# Shaping a minibinder against propanol dehydrogenase

The target was the iron-containing NADPH-dependent propanol dehydrogenase of Enterobacteriaceae.

Target sequence: MPQRLPGWRSARRGLGLNHAIAHQLGGQFHLPHGLANALLLTAVIRFNAGHPRAAKRYARLAKACGFCPADASDSTAINALIQQIERLKQRCALPSLAVALKEGRSQYSARIPAMVQAALADVTLRTNPRPASAGEIQELLEDLL

Starting binder: KKKKKKKKKGSKKTKKKKKKKKKEKKKDEFILDEILEGLLQMEDYAEKKLKILEKNGDGNKEKKKEYKKEKKELKKLKKQLLKLLA

Modelled complex:
Amino acid sequence: MPQRLPGWRSARRGLGLNHAIAHQLGGQFHLPHGLANALLLTAVIRFNAGHPRAAKRYARLAKACGFCPADASDSTAINALIQQIERLKQRCALPSLAVALKEGRSQYSARIPAMVQAALADVTLRTNPRPASAGEIQELLEDLL
Amino acid sequence: KKKKKKKKKGSKKTKKKKKKKKKEKKKDEFILDEILEGLLQMEDYAEKKLKILEKNGDGNKEKKKEYKKEKKELKKLKKQLLKLLA
């Protein structure tokens, strides 16, 4: 069981699109919720960065963490954040989504419409910094594989 | 009326500014929580892999060393992110 950092409580604040989609990957393919959150992270960051204020926040975070120079453009900083997270996923030997889906992979495309509708109805989506349409969620799910 | 309007205007502006700052801080916290959650799950995954290697008596020294190194790196990054939340 992982050790939580003192004083941190994430579940009430880190919901959003990541959790809305992770619920669907869990429900449709029995993917462990935490693994799904980690596998979705960079795709969701890339989507949210389409929102100007979220992009600024990601860029500030990347600079504050030292992933890029402090004077980097927002675009460069966001890409550095995404690449740093992808490097961490690889170094931790997380499977790709395709591998994690196992036998369910063959059904993935067929289940996208159901996953889109359920994610739109998920209460966690309301907390996402960027509104997401059905088409945008569908595109995100298609691009994951 | 002028005195009431001035006090009312000043109080409204101060409360609205504080409410806007709290809303912006909440959005900053969302971004940090989003990433922190992902890092915690990566750390959990690495810990599970390490426990499997240790339980099975696996002699793969390089793989164990790699997982331990990555856990330390994730722990450092998580501490850095938590400072940004404070």
């Amino acid at each position: 069981m992982p050790q939580r950092l003192p004083g941190w409580r994430s579940a009430r604040r880190g919901l959003g699109l990541n959790h809305a989609i992770a619920h669907q990957l869990g429900g449709q393919f029995h993917l462990p919720h935490g693994l799904a959150n980690a596998l979705l992270l960079t795709a969701v960051i890339r989507f949210n960065a389409g929102h100007p204020r979220a992009a600024k926040r990601y860029a500030r975070l990347a600079k504050a963490c030292g992933f890029c120079p402090a004077d980097a453009s927002d675009s460069t900083a966001i890409n550095a954040l995404i690449q740093q997270i992808e490097r961490l996923k690889q170094r931790c030997a997380l499977p790709s989504l395709a591998v994690a889906l196992k036998e369910g992979r063959s059904q993935y495309s067929a289940r996208i419409p159901a996953m889109v509708q359920a994610a739109l109805a998920d209460v966690t989506l309301r907390t996402n910094p960027r509104p997401a349409s059905a088409g945008e969620i569908q595109e995100l799910l298609e691009d994951l594989l | 009326k002028k005195k009431k309007k001035k006090k009312k205007k000043g109080s409204k502006k101060t409360k609205k500014k504080k409410k806007k700052k709290k809303k912006e801080k909440k959005k900053d916290e969302f971004i940090l929580d989003e990433i922190l959650e992902g890092l915690l799950q990566m750390e959990d995954y690495a810990e599970k892999k390490l426990k499997i290697l240790e339980k099975n008596g696996d002699g793969n020294k390089e793989k164990k060393k790699e997982y331990k190194k990555e856990k330390k790196e994730l722990k450092k990054l998580k501490k850095q992110l938590l400072k940004l939340l404070a």

All structures here were modeled, so every effect on binding is a prediction rather than a measurement.

## Along the two binder helices

The first design carried Gln41→Tyr in the binder's first helix, where glutamine rested against target Gly34. The mutation was predicted to be neutral for binding. Tyrosine also reached target Leu35, Ala38 and Leu94, but binder Tyr45 lost Leu35, perhaps offsetting the gain. The starting binder remained the running best.

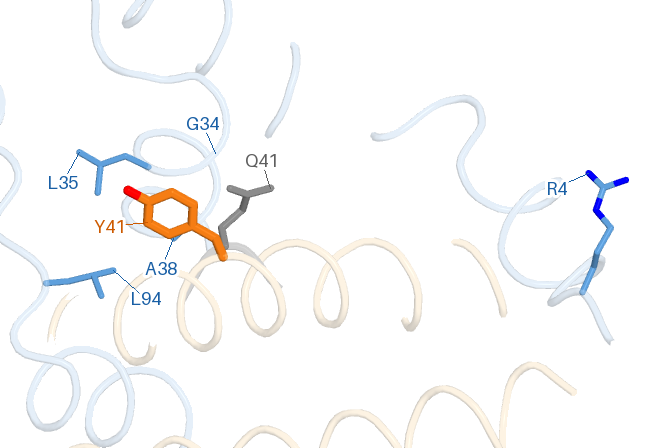
Gln41→Tyr near target Gly34, Leu35, Ala38 and Leu94, with the old side chain gray, the new one orange and target residues blue. Dashes in these pictures mark polar contacts in a single prediction; a bond that most other predictions lack is treated as absent in the text.

Lys51→Asn/Leu84→Val changed a lysine with no lasting target contact and a second-helix leucine lying against target Ala64. Predicted affinity turned out about the same. Valine touched both Ala64 and Leu61 of the target, suggesting that a smaller hydrophobic side chain sufficed.

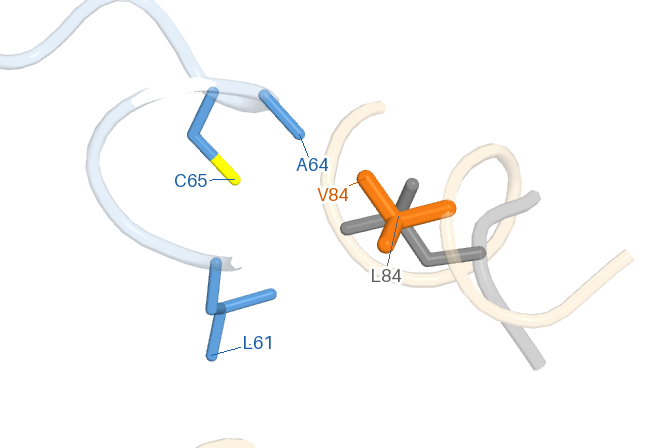
Leu84→Val beside target Leu61, Ala64 and Cys65.

Leu32→Tyr/Glu37→Gln replaced a leucine touching target Leu61 and a glutamate that only grazed the target, including Trp8 and His19. Modeling placed the pair below the running best. Tyrosine left Leu61 to hydrogen-bond with the backbone of target Arg57, and glutamine met target Arg13. Salt bridges from binder Glu24 to target Arg57 and binder Asp28 to target Arg60 disappeared, possibly outweighing a new one from Asp28 to target Arg53.

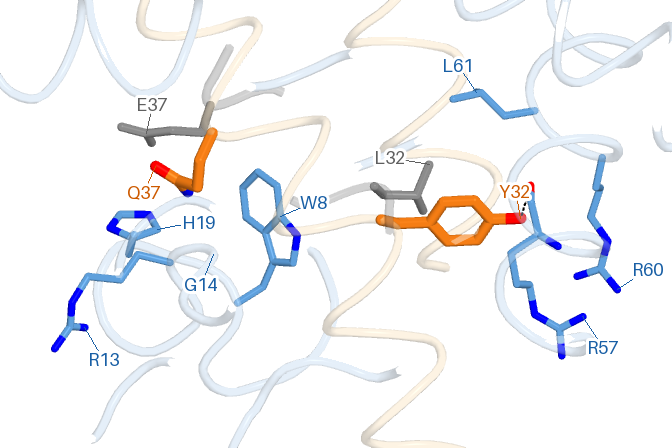
Leu32→Tyr/Glu37→Gln with target Trp8, Arg13, Arg57, Arg60 and Leu61.

Tyr45→Phe/Ala46→Pro altered a tyrosine lying across target Leu35, Ala93, Leu94 and Pro95, and an alanine against target Cys92. The prediction classed this mutant as strongly affinity-reducing. No reliable bound arrangement emerged. Proline lacks the backbone hydrogen-bond donor that a helix needs, making it the likelier cause, although neither mutation was tested alone.

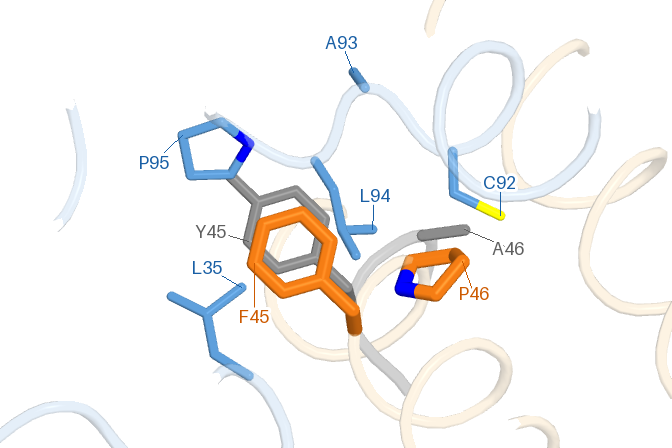
Tyr45→Phe/Ala46→Pro with target Leu35 and Cys92 through Pro95.

## The acidic stretch of the first helix

In Asp28→Glu/Phe30→Gln, the original aspartate paired with target Arg57 and Arg60, while the phenylalanine covered target loop residues Leu15, Gly16, Thr127 and Pro129. The modeled complex was likely looser than with the running best. Glutamate kept only the Arg60 bridge, and glutamine scarcely reached the loops. Both the lost charge pair and the lost nonpolar packing may have contributed.

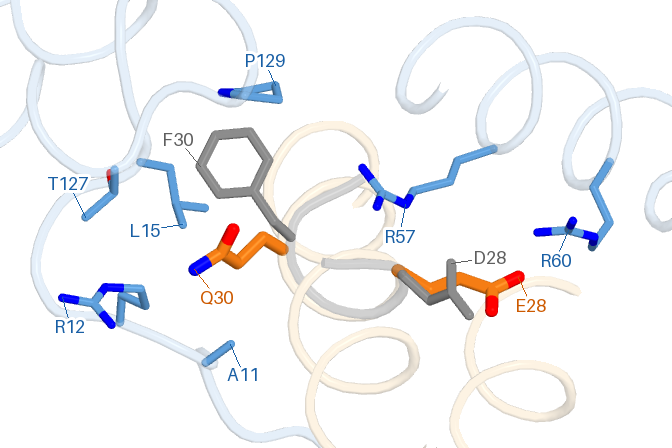
Asp28→Glu/Phe30→Gln near target Leu15, Arg57, Arg60, Thr127 and Pro129.

Lys23→Glu reversed a charge at a first-helix position that had no regular partner on the target. Versus the running best, it was predicted to bind about equally well. Glutamate found no partner either, which probably explains the indifference.

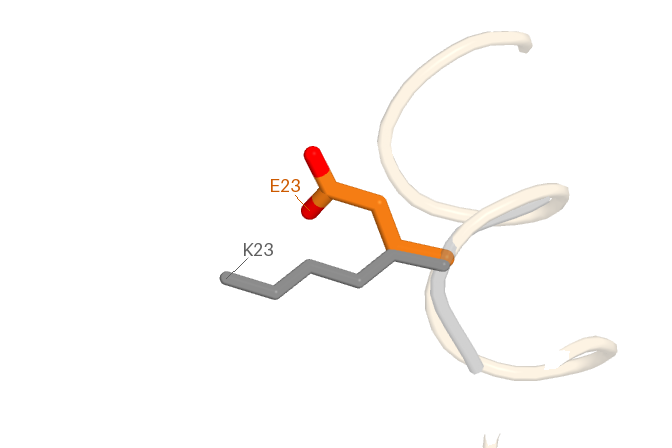
Lys23→Glu, with no target residue near enough to show.

Glu29→Phe/Phe30→Met/Glu34→Ile changed a noncontacting glutamate, the loop-covering phenylalanine, and a glutamate that touched target Leu41 and hydrogen-bonded to target Asn48 and Tyr58. The combination was predicted to be highly unfavorable for binding, and the binder could not be placed with confidence. Isoleucine's side chain cannot make those hydrogen bonds, a plausible cause that could not be separated from the other mutations.

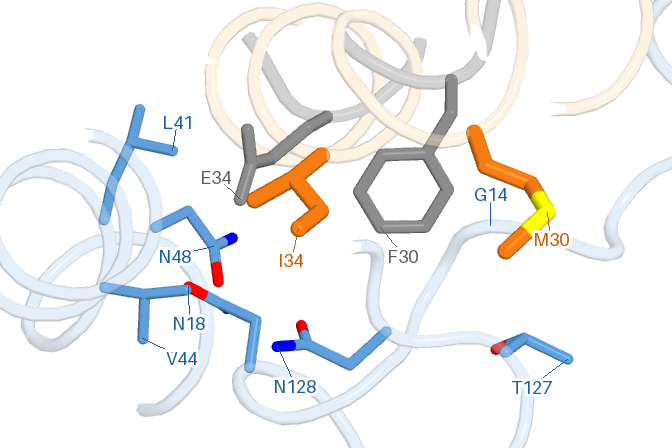
Phe30→Met/Glu34→Ile with target Asn18, Leu41, Asn48 and Thr127.

Leu36→Val shortened a side chain resting on target Trp8. Computed affinity was essentially unchanged. Valine still reached the tryptophan, so either aliphatic residue seemed adequate against that ring.

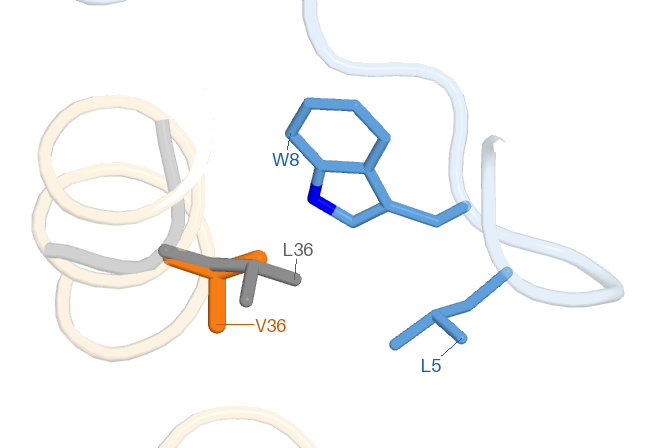
Leu36→Val beside target Leu5 and Trp8.

Glu34→Asp/Asp44→Asn/Glu70→Lys shortened the partner of target Asn48 and Tyr58, neutralized a noncontacting aspartate, and reversed a second-helix charge paired with target Arg91. The calculation put this design below the running best. Binder Asp34 lost both hydrogen bonds, Asn44 stayed unengaged, and Lys70 brought a positive charge close to the target arginine. Insufficient reach and charge repulsion were both reasonable explanations.

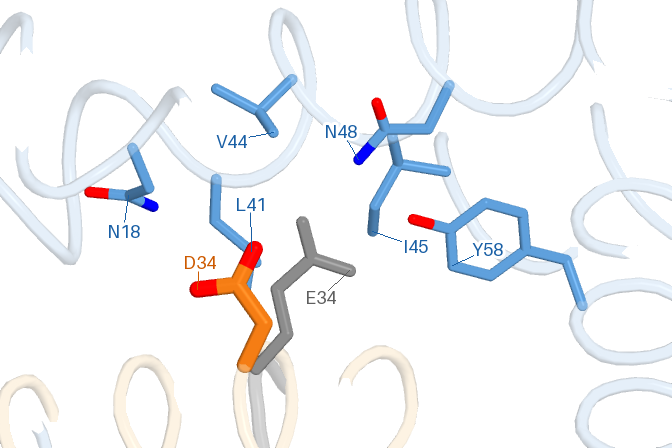
Glu34→Asp among target Asn18, Leu41, Val44, Asn48 and Tyr58.

## The target's arginines and nonpolar patches

Glu66→Lys changed a second-helix residue that made no persistent target contact. The mutant was classed as affinity-neutral in the prediction. Lysine settled against target Arg91, but contact between two positive side chains presumably offered little. The starting binder was still the running best.

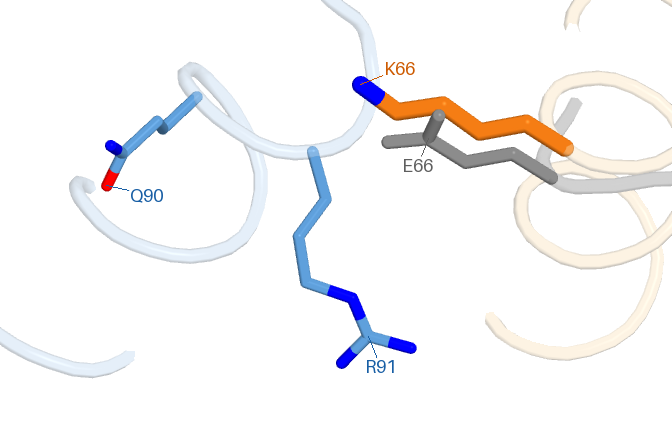
Glu66→Lys near target Gln90 and Arg91.

Phe30→Val/Asp44→His replaced the ring on target Leu15, Gly16, Thr127 and Pro129, along with the noncontacting aspartate. The complex was predicted to be tighter, and both mutations were carried forward. Valine kept those contacts except Gly16, while histidine formed no stable ones. Nearby, binder Lys27 moved from target Arg57 to Pro129 and binder Ile31 gained target Ala54, although polar links to target Arg60 and Trp8 were lost. A compact nonpolar residue may have let the helix seat better, but removing the charge at binder position 44 could also have mattered.

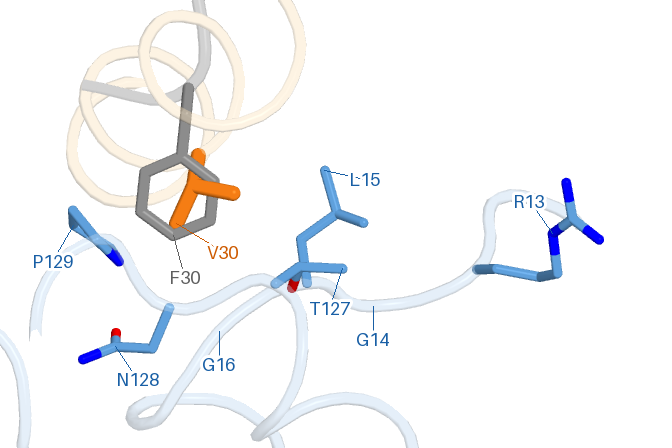
Phe30→Val with target Leu15, Gly16, Thr127 and Pro129.

Gln80→Ile changed a second-helix glutamine that by then only brushed target Ala64 and Cys65. Versus the running best, this design was expected to bind better, and it took over. Isoleucine packed against both residues, and binder Glu34 gained hydrogen bonds to the backbone of target Gly16 and Asn18. This lone mutation could take the credit, probably because a hydrophobic side chain suited the nonpolar patch better than an amide did.

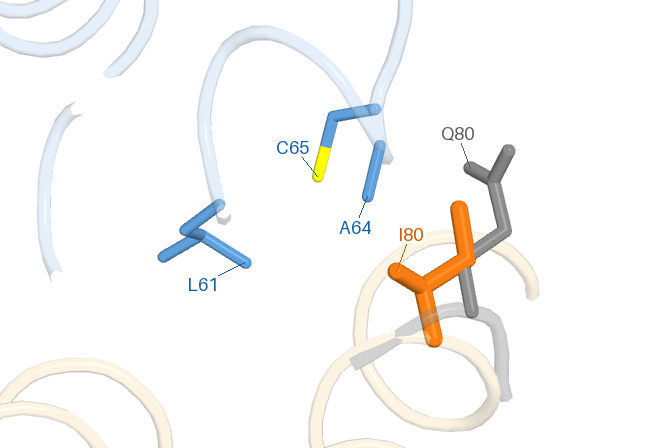
Gln80→Ile beside target Leu61, Ala64 and Cys65.

Glu24→Asn removed a first-helix charge that was now only marginally in touch with target Arg53. The mutation was computed to be neutral for binding and was not kept. Asparagine lay against the arginine, perhaps trading electrostatic attraction for closer contact.

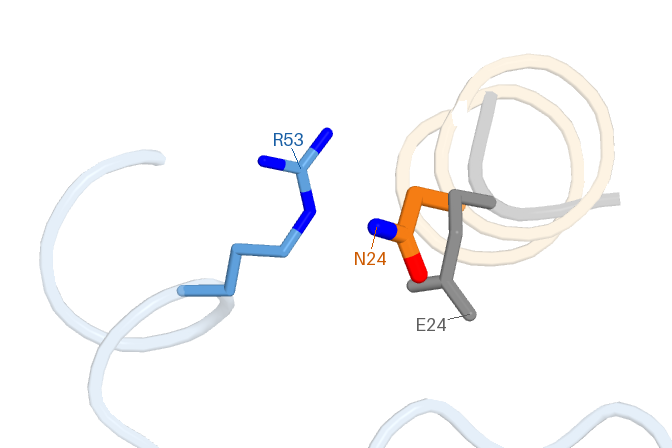
Glu24→Asn next to target Arg53.

Lys23→Glu/Lys27→Thr/Glu70→Val changed the noncontacting lysine, a lysine on target Pro129, and the glutamate bridged to target Arg91. Predicted affinity turned out higher, and all three entered the running best. Binder Thr27 touched target Arg53, Ala54 and Pro129, binder Val70 met target Arg91 and Cys92, and binder Asp33 gained a hydrogen bond to target His19. Binder Glu23 still had no partner and had been neutral alone. The benefit therefore more likely came from removing positive charge near target Arg53, adding nonpolar packing at Cys92, or both.

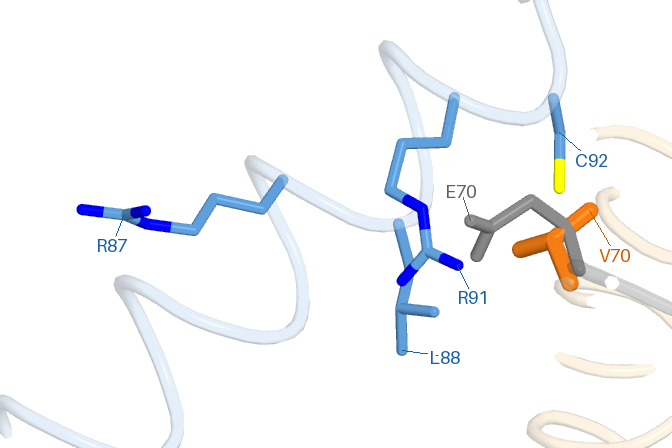
Glu70→Val with target Arg87, Leu88, Arg91 and Cys92.

Thr27→Val/Tyr67→Gln/Leu85→Phe replaced that new threonine, a tyrosine on target Cys92 and a leucine on target Arg57. Modeling placed the design level with the running best, which stayed as it was. Valine kept threonine's contacts and added target His51, glutamine hydrogen-bonded to the backbone of target Arg91, and phenylalanine stayed on Arg57. Lost packing by binder Met42 and Ala46 may have balanced the gains. The threonine hydroxyl appeared dispensable.

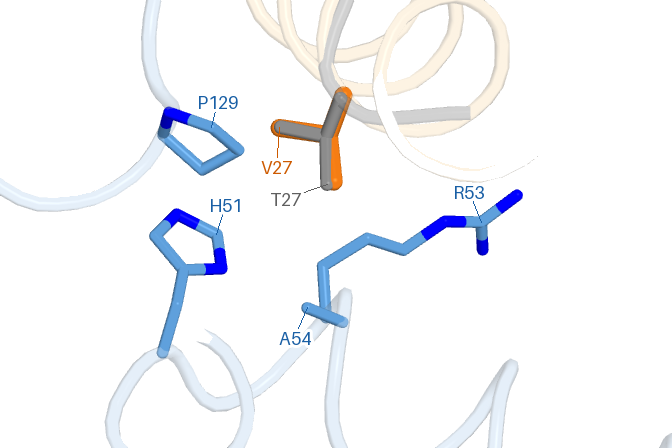
Thr27→Val among target His51, Arg53, Ala54 and Pro129.

## Around target Leu35 and the binder's N-terminus

Lys26→Met/Gln41→Tyr changed a lysine without a steady partner and the glutamine now touching target Gly34, Leu35 and Ala38. The mutant's predicted class was affinity-neutral. Methionine reached target Thr127, and tyrosine kept Gly34 and Leu35. Binder Tyr45 again lost target Leu35, suggesting that contacts were mostly redistributed.

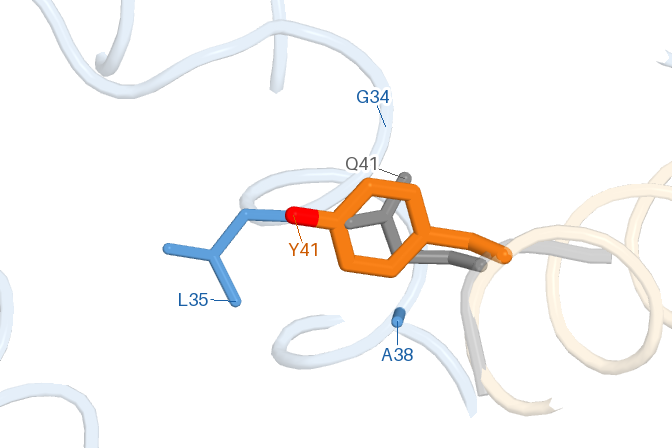
Gln41→Tyr beside target Gly34, Leu35 and Ala38.

Tyr45→Trp/Lys69→Ala/Ile80→Val altered the ring on target Leu35, Leu94 and Pro95, a lysine skimming target Arg91, and the isoleucine on target Ala64 and Cys65. The modeled complex was likely no tighter or looser than with the running best. Tryptophan kept the same partners, alanine remained peripheral, and valine held its patch while adding target Leu61. Preserving aromatic and aliphatic character at the two packed sites was apparently enough.

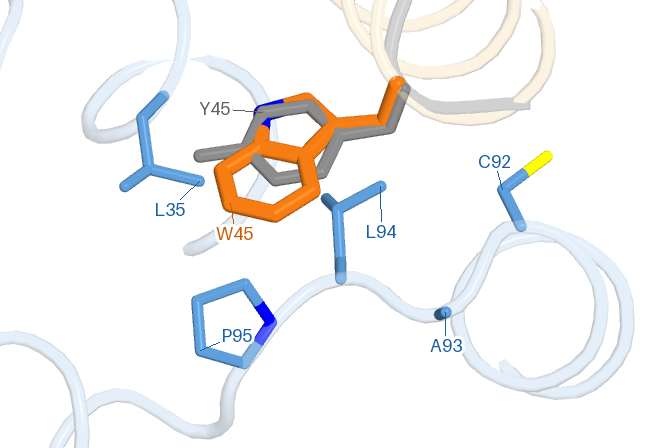
Tyr45→Trp with target Leu35 and Cys92 through Pro95.

Lys3→Leu/Lys4→Leu changed two residues in the binder's N-terminal loop, neither in sustained contact with the target. The design was predicted to bind about as well as the running best. The leucines also stayed clear of the interface, presumably leaving their hydrophobic surface unused.

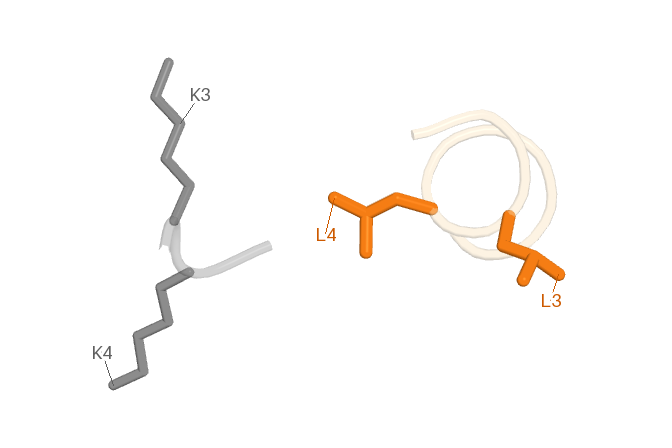
Lys3→Leu/Lys4→Leu, with the old binder overlaid on the new pose and no target residue close enough to draw.

Gln41→Tyr was tried alone on the updated running best, replacing the glutamine against target Gly34, Leu35 and Ala38. It was again predicted to be neutral for binding. Tyrosine kept those partners while binder Tyr45 lost target Leu35, as in every design with this mutation. The two rings, one helical turn apart, may have competed for the same surface.

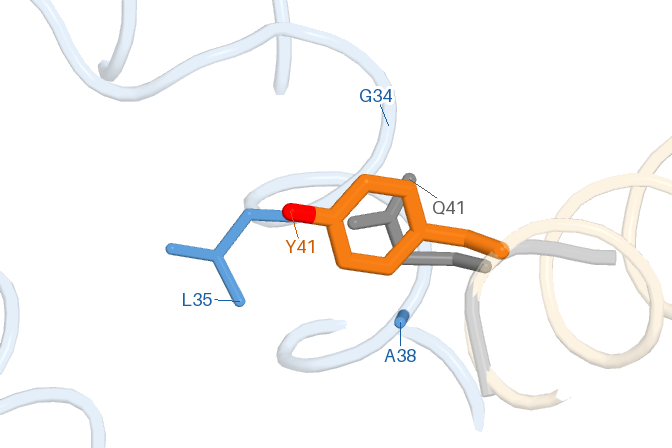
Gln41→Tyr near target Gly34, Leu35 and Ala38.

## The whole interface

The best design overall carried Lys23→Glu/Lys27→Thr/Phe30→Val/Asp44→His/Glu70→Val/Gln80→Ile. It was predicted to bind far better than the starting binder, with a confidently modeled interface.

Final binder: KKKKKKKKKGSKKTKKKKKKKKEEKKTDEVILDEILEGLLQMEHYAEKKLKILEKNGDGNKEKKKEYKKVKKELKKLKKILLKLLA

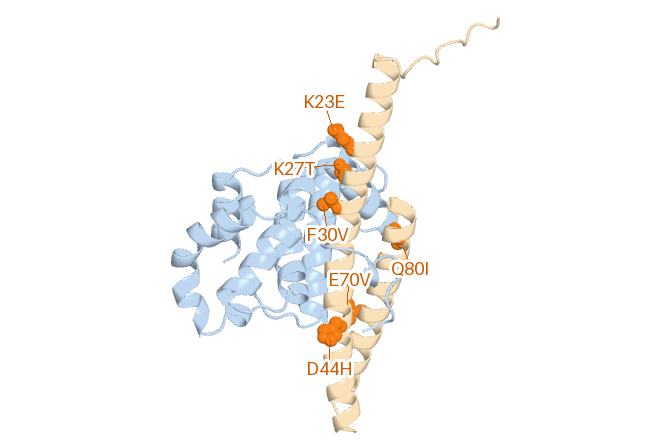
The final complex, with the target pale blue, the binder pale orange and side chains that differ from the start as orange spheres.

The predictions favored compact, uncharged side chains at several binder sites: valine at 30 against target Leu15, Thr127 and Pro129; threonine or valine at 27 beside target Arg53; valine at 70 against target Arg91 and Cys92; and isoleucine, or probably valine, at 80 on target Ala64 and Cys65. Only the benefit of Gln80→Ile was isolated.

They also favored keeping the binder's polar contacts, with Asp28 paired to target arginines and Glu34 long enough to reach target Asn48 and Tyr58. Binder Ile31, Ile35, Met42, Leu74, Leu77 and Leu81 supplied hydrophobic packing but were never varied. Binder position 45 accepted tyrosine or tryptophan, and positions 36 and 84 accepted leucine or valine.

Judging from combined mutations, the predictions argued against proline at binder position 46, glutamine at 30, a shorter or nonpolar residue at 34, lysine at 70 facing target Arg91, and the Leu32→Tyr/Glu37→Gln pair. They favored intact helices, well-placed acidic groups and modest nonpolar side chains over added bulk.